Biochemist: The target is a DNA primase/polymerase bifunctional N-terminal domain-containing protein.

Target sequence: MLYHISRTRCEVCGTYLGAAQAHGGSSRRYCSPACKQRAYRDRRAIPSELKTLHRWARADGKRPIQPSGLPASTTDPSTWSDYRDVQSGTGDGMGIMLGDGLACYDLDHCLGTDRLLELLGRVKEPVIWSEISMSGDGLHIFVRSTAPSYKRGGVEYYSHGRFIRMTGRRYRI

Starting minibinder: DDDDEERLIELYIRFLQNQIRLYRQLIRASGGNNEEPRETYRELRRWLREARRERRRLRRRRQ

The predicted pose of the binder on its target:
Amino acid sequence: MLYHISRTRCEVCGTYLGAAQAHGGSSRRYCSPACKQRAYRDRRAIPSELKTLHRWARADGKRPIQPSGLPASTTDPSTWSDYRDVQSGTGDGMGIMLGDGLACYDLDHCLGTDRLLELLGRVKEPVIWSEISMSGDGLHIFVRSTAPSYKRGGVEYYSHGRFIRMTGRRYRI
Amino acid sequence: DDDDEERLIELYIRFLQNQIRLYRQLIRASGGNNEEPRETYRELRRWLREARRERRRLRRRRQ
């Protein structure tokens, strides 16, 4: 039972995958061919600006790891990988290391609230990519910026030394 | 609440307008050599048209 916790819901729509009929166990990711196709399209929508970076890692939850399973460090580029190399392997997902003009707003508990659009007013940089966070109620907004990290007024903004677990669940702002 | 919906769509429209301005600047600065910013620009303009249509629907509903 615990073995399937990370895979008990569809990665696209959140529909329960039926714990009593977890065929193939931990490998099932989607409730339907439609959601599988949606996930494929969303991953293809990730900009080449991000895909060409040598800043990728596998993820175990929000913890960065190398495809081999060894830890990845947010400050040691020798532990980072190319996008191609993180499409499979150890862990339950992938993410990207911030820095060198790649920054991210981390907005928690904002989807479905009036607060979302007010917080978006604080995003002054060109948005590269926006996706729904692991929790399902937050947003990761990737921007072109070298401005220093800050945490103010309910906005978390990081521009270095941070791993962002990505979901590939594109959010159209 | 209809007033909240209209206020929210106005905030969204302002956000889109700012993003469109930023992408125009990026495209001009790049000399148009990268298609990806142009695709984003077109997408943003499409979203802005849709948002303006929604604003009109909200305003008509209140009449």

Structural biologist: Every structure and effect on binding here comes from computation, not experiment.

Biochemist: The first trial makes the binder replacements L8→K and E43→D. L8, in helix 1, touches target D114 and L117; E43, in helix 2, forms a salt bridge with target R170. Is the prediction gain, loss or neutral?

Structural biologist: Neutral, so the starting design remains the baseline. K8 keeps both neighbours and adds a salt bridge to D114, while the shorter D43 loses R170. The effects may cancel.

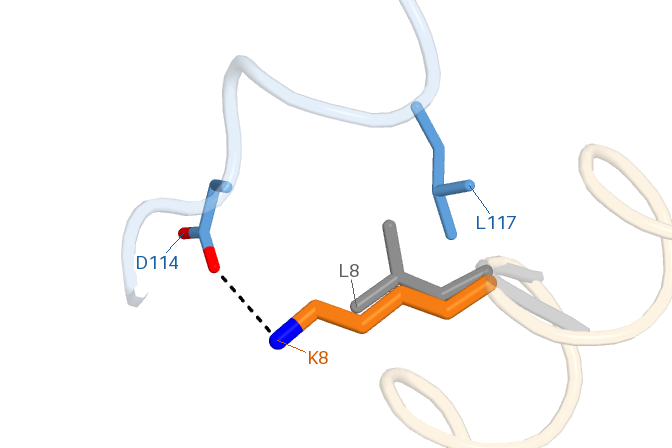
L8→K beside target D114 and L117, with old side chains gray, new ones orange and target residues blue. Dashes in these pictures mark polar contacts in a single prediction; some don't hold up in repeat predictions, and the text doesn't count them.

Biochemist: Next are L11→K and L22→T, both in helix 1. L11 rests against target E118, and L22 against target E125 and P126. What do they do to predicted affinity?

Structural biologist: They reduce it sharply, and the binder has no reliable placement. Both sacrifice leucine's hydrophobic surface, a plausible cost, but I cannot separate their effects.

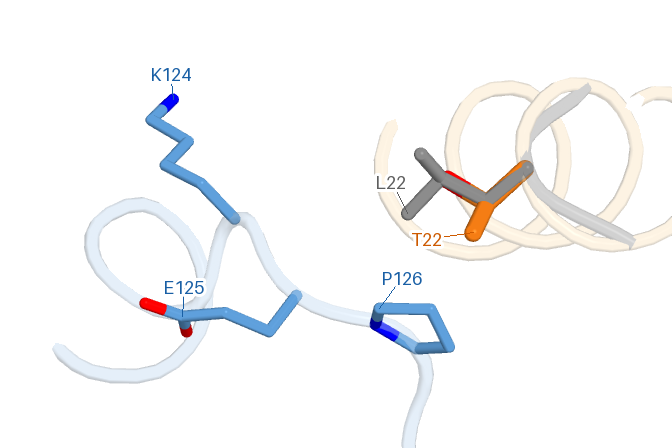
L22→T near target K124, E125 and P126, overlaid on the earlier pose.

Biochemist: In helix 1, N18 only grazes target V123 and K124, while Y23 contacts target P126 and hydrogen-bonds to the V127 backbone. Characterise the modelled effect of N18→L with Y23→W.

Structural biologist: Very unfavourable, with no trustworthy pose. Tryptophan is bulkier and lacks tyrosine's hydroxyl, so it may fit this loop poorly, though L18 could contribute.

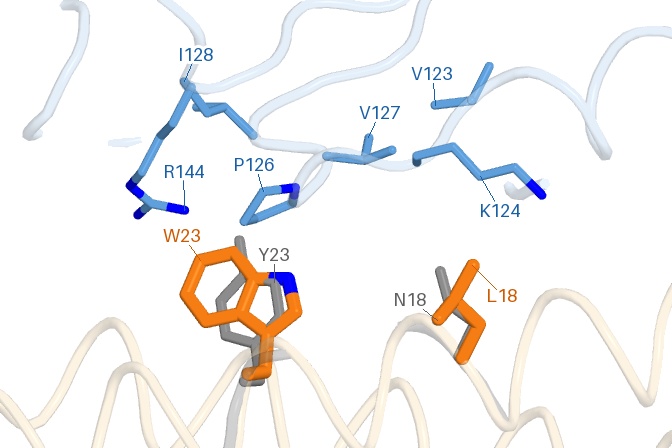
Y23→W and N18→L near target V123, K124, P126 and V127, overlaid on the earlier pose.

Biochemist: What happens if we pair Y23→W with Q19→F? Binder Q19, also in helix 1, touches target V127 and hydrogen-bonds to the backbone of E125 and V127.

Structural biologist: Predicted binding gets much weaker, and the placement is uncertain. Glutamine's amide can both donate and accept hydrogen bonds, probably suiting this exposed backbone in a way phenylalanine cannot. W23 also remains suspect.

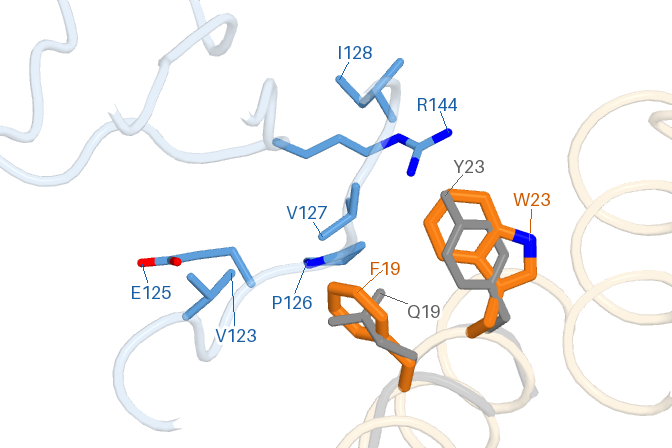
Q19→F and Y23→W near target E125, P126 and V127, overlaid on the earlier pose.

Biochemist: Take those same loop-binding positions with Q19→R and Y23→F. Gain, loss or neutral?

Structural biologist: A large predicted loss, without a dependable pose. Phenylalanine keeps the ring but drops the hydroxyl, and arginine is longer than glutamine and only donates hydrogen bonds. Either could disrupt the pairing with the target backbone.

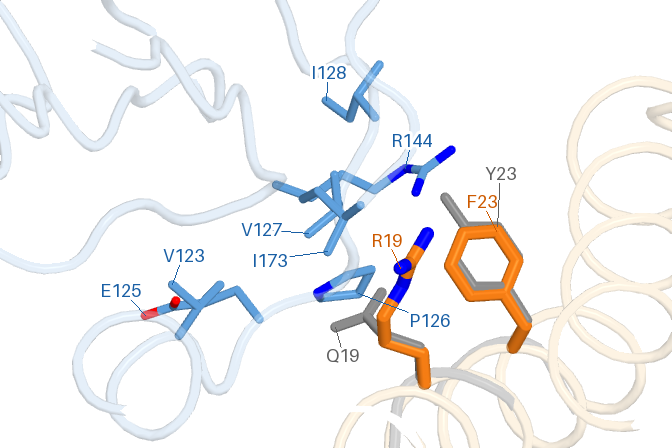
Q19→R and Y23→F near target E125, P126 and V127, overlaid on the earlier pose.

Biochemist: Binder Y12, in helix 1, contacts target L117 and I173 and hydrogen-bonds to the latter's backbone. What does Y12→F do to affinity, alongside L22→F at target E125 and P126?

Structural biologist: It is predicted to fall steeply, and no clear arrangement emerges. A rigid ring at 22 may crowd the loop. F12 also cannot make tyrosine's hydrogen bond, but this pair doesn't show whether that matters.

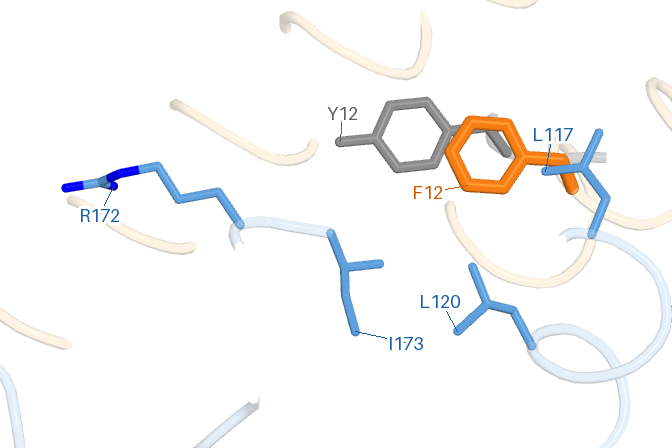
Y12→F beside target L117, L120 and I173.

Biochemist: In helix 2, binder E36 touches target P47 and S48, hydrogen-bonding to S48 and the backbone of S48 and E49. How would you characterise E36→H with L22→W, again at the target loop?

Structural biologist: Strongly unfavourable in the prediction, with the docking unresolved. Histidine probably cannot reproduce a carboxylate's hold on backbone NH groups, and tryptophan may be oversized at 22.

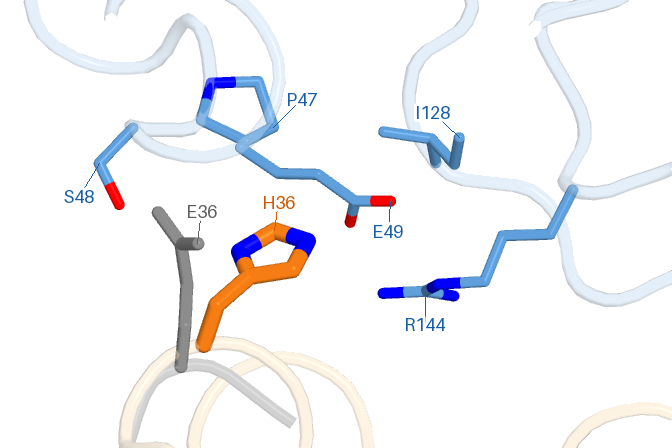
E36→H near target P47, S48 and E49, overlaid on the earlier pose.

Biochemist: What if we go with L11→Y and Y23→K, changing the binder residues that meet target E118 and P126–V127, respectively?

Structural biologist: Modelled binding gets far weaker, with no credible pose. Flexible lysine may be a poor substitute for a ring against proline, and it brings positive charge near target R144. Y11's share is unknown.

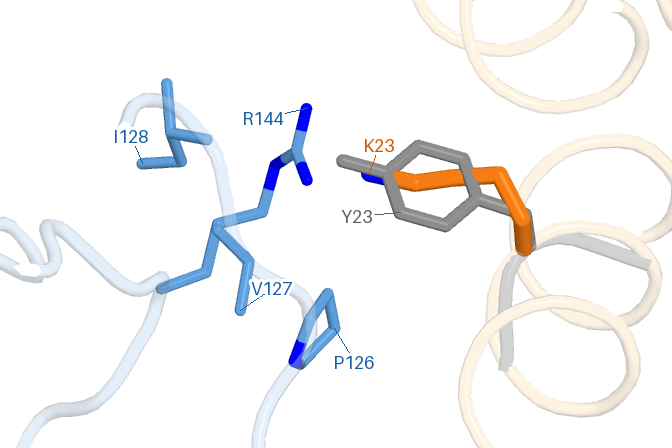
Y23→K near target P126, V127 and R144, overlaid on the earlier pose.

Biochemist: Now L8→E, beside target D114 and L117, and Q19→M, at the target loop's backbone. Which label applies?

Structural biologist: A large computed loss, leaving the placement in doubt. E8 could repel D114, while methionine has roughly glutamine's size without its hydrogen-bonding amide.

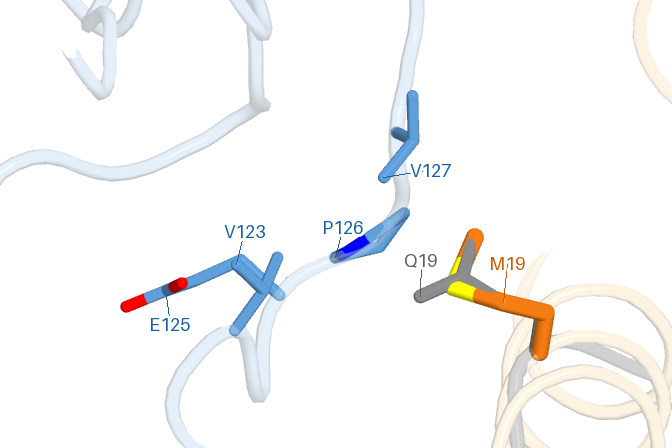
Q19→M near target E125, P126 and V127, overlaid on the earlier pose.

Biochemist: What do E36→W and E43→D do to affinity? Those glutamates engage target P47–E49 and R170, respectively.

Structural biologist: They greatly reduce predicted affinity. W36 lies against target E49 and R144, but the hydrogen bonds are gone. D43 keeps its salt bridge this time and was tolerated alongside K8, so I suspect W36.

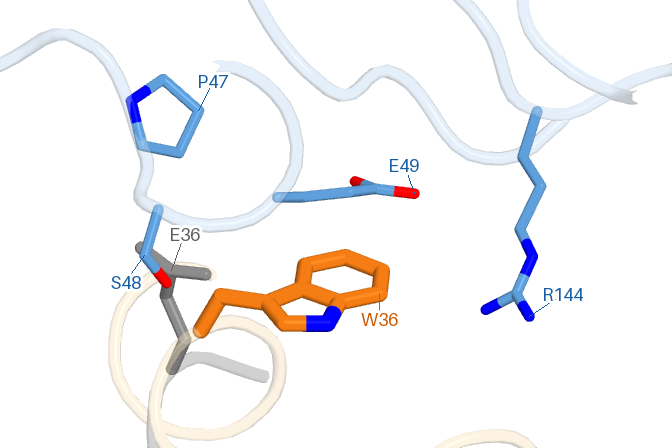
E36→W beside target P47, S48, E49 and R144.

Biochemist: Binder D4, early in helix 1, sits near the like-charged target D114, and Y12 contacts target L117 and I173. Characterise D4→N with Y12→K.

Structural biologist: Favourable: predicted binding improves, and this becomes the baseline. N4 hydrogen-bonds to D114, plausibly turning repulsion into attraction. K12 touches L117 but gives up I173, so the tyrosine's hydrogen bond is dispensable in this combination. Neither replacement can take sole credit.

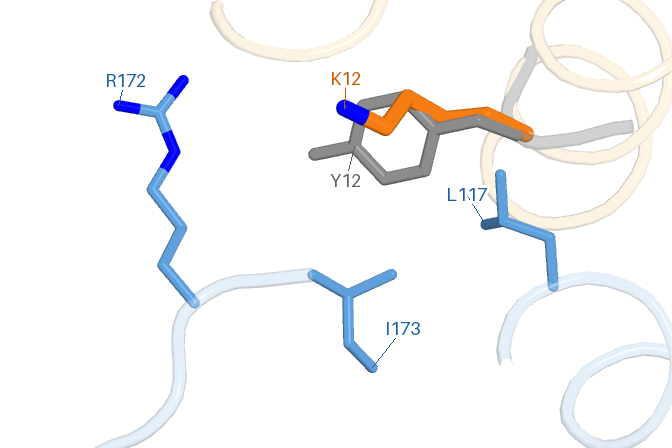
Y12→K beside target L117, R172 and I173.

Biochemist: Binder F15, in helix 1, nestles against target L120, V123 and I173. What happens with F15→M plus L22→Y, over target E125 and P126?

Structural biologist: Expected binding weakens greatly, and the pose is unreliable. Methionine may cover this hydrophobic patch less well than a flat ring, and tyrosine may crowd the loop.

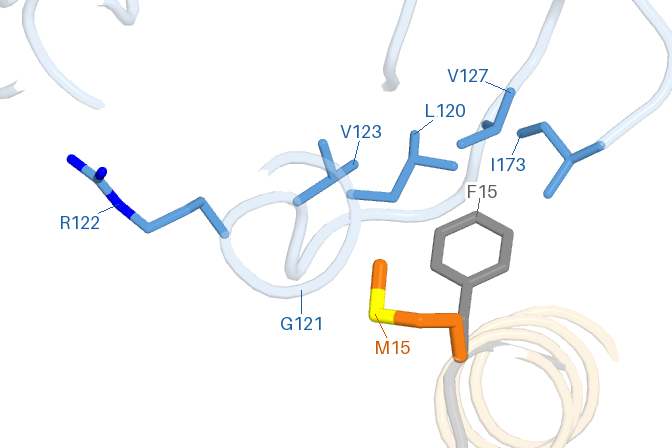
F15→M near target L120, V123 and I173, overlaid on the earlier pose.

Biochemist: And F15→Y at that patch, with Q19→R at the target loop's backbone: gain, loss or neutral?

Structural biologist: A large predicted loss, with no convincing placement. Tyrosine may push a hydroxyl among nonpolar side chains, while arginine again removes the glutamine amide.

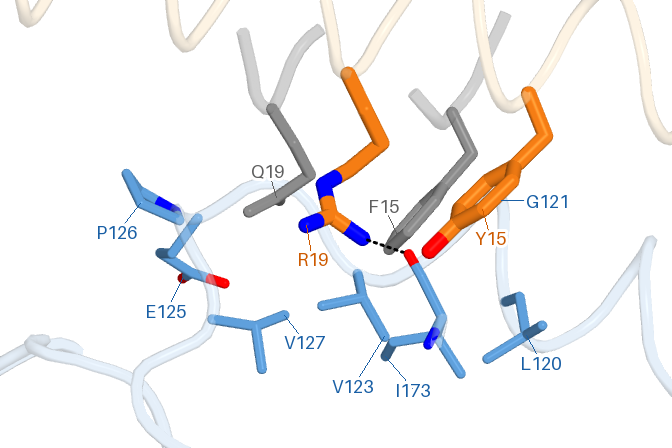
F15→Y and Q19→R beside target L120, V123, E125, V127 and I173.

Biochemist: Binder N4 hydrogen-bonds to target D114, and E50, in helix 2, forms a salt bridge with target R172. What do N4→H and E50→Y do to predicted affinity?

Structural biologist: They reduce it. H4 keeps the hydrogen bond and presses against D114, but Y50 has no steady partner. The pose shifts: binder F15 gains target V127, R7 and L11 lose target E118, and L8 loses D114. The missing R172 salt bridge is a plausible cause, though not isolated.

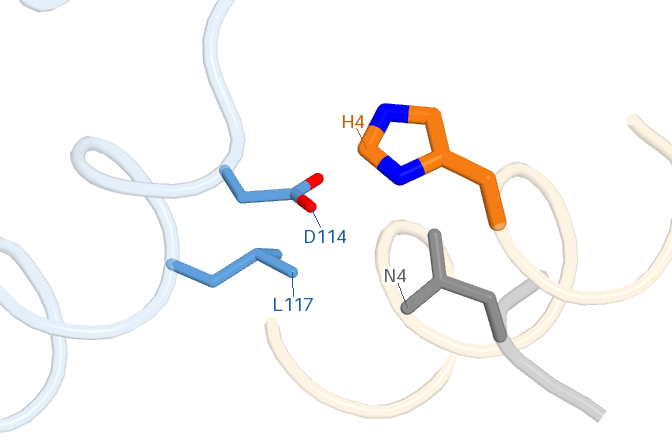
N4→H beside target D114 and L117.

Biochemist: Neither binder E6, in helix 1, nor P37, in helix 2, steadily contacts the target. Characterise E6→D with P37→Y.

Structural biologist: Favourable: modelled binding improves, and both join the baseline. Y37 lies against target R144, and aromatic rings suit arginine's flat, charged group. Removing proline may also steady the helix. D6 still has no partner, though an indirect contribution is possible.

Elsewhere, binder R7 gains target L117, L8 gains L116 and F15 gains V127. The same E118 and D114 contacts disappear as in the previous trial, so they seem dispensable.

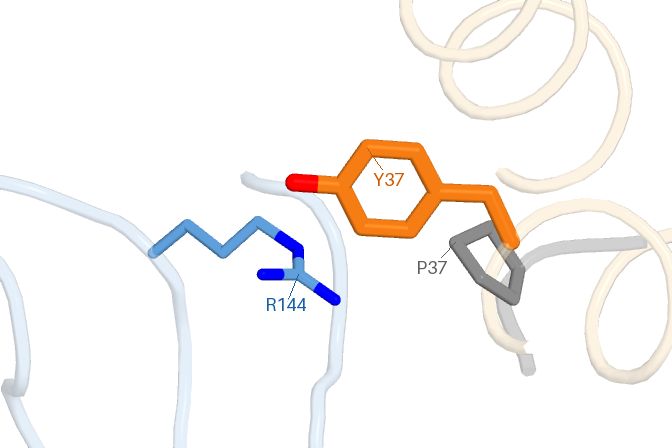
P37→Y beside target R144.

Biochemist: Binder F15 now touches target V123, V127 and I173, and L22 still covers E125 and P126. What happens with F15→Y and L22→E?

Structural biologist: Predicted binding gets far weaker, and the docking is uncertain. The hydroxyl may again be unwelcome, while glutamate replaces a hydrophobic contact with a charge that could repel E125.

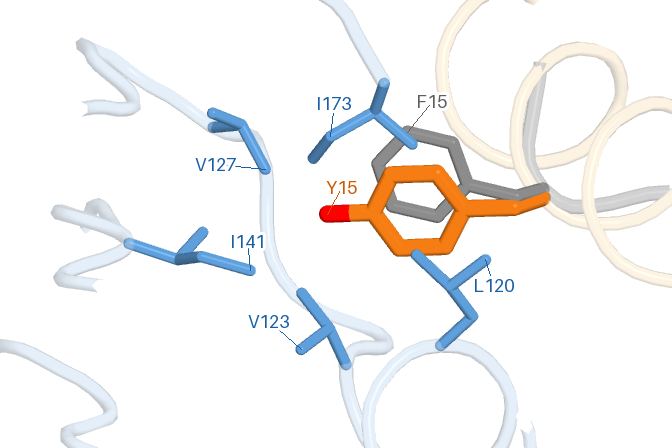
F15→Y near target V123, V127 and I173, overlaid on the earlier pose.

Biochemist: Binder Q19 and Y23 still grip the target loop, and Y23 now also hydrogen-bonds to target R144. How do you label Q19→F with Y23→F?

Structural biologist: A large predicted loss, with no settled pose. Neither new side chain can hydrogen-bond, which suggests that hydrophobic contact alone is insufficient here.

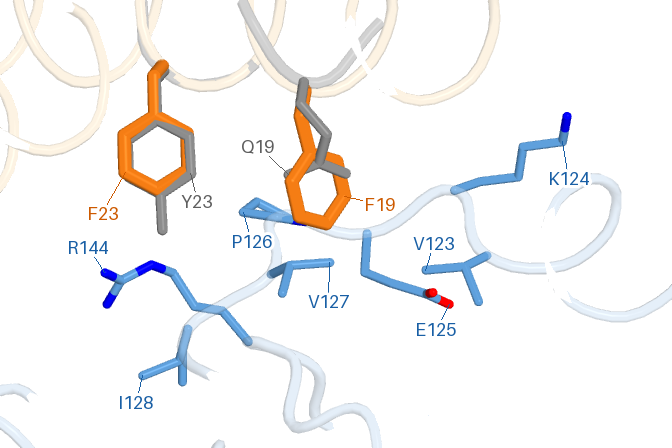
Y23→F and Q19→F near target E125, P126, V127 and R144, overlaid on the earlier pose.

Biochemist: Which design is best overall?

Structural biologist: The one carrying D4→N, E6→D, Y12→K and P37→Y. It has a confidently modelled interface and is predicted to bind far better than the start.

Final sequence: DDDNEDRLIELKIRFLQNQIRLYRQLIRASGGNNEEYRETYRELRRWLREARRERRRLRRRRQ

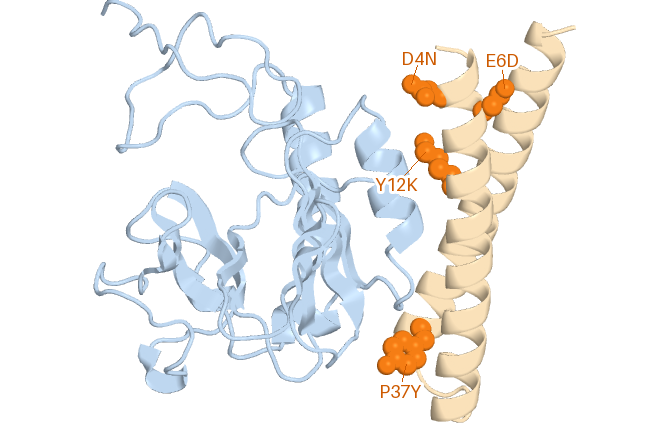
The final complex, with the target pale blue, the binder pale orange and side chains that differ from the start as orange spheres.

Biochemist: What does this target want from a binder?

Structural biologist: The predictions favour a helix 1 that matches the target's V123–V127 loop in both shape and hydrogen bonding. Binder F15 covers the hydrophobic patch including I173, Q19's amide and Y23's hydroxyl meet the backbone, and L22 and L26 flank P126. Earlier in the helix, L8 and L11 cover target L117, and neutral N4 partners D114.

In helix 2, they favour E36's carboxylate at target S48 and E49, an aromatic at 37 against R144, and acids at 43 and 50 facing R170 and R172, with W47 against both arginines.

They argue against placing acids beside target D114 or E125, losing E50's salt bridge, or replacing binder F15, Q19, L22, Y23 or E36, even conservatively. Every trial pairs its replacements, however, so these preferences for individual positions remain inferences.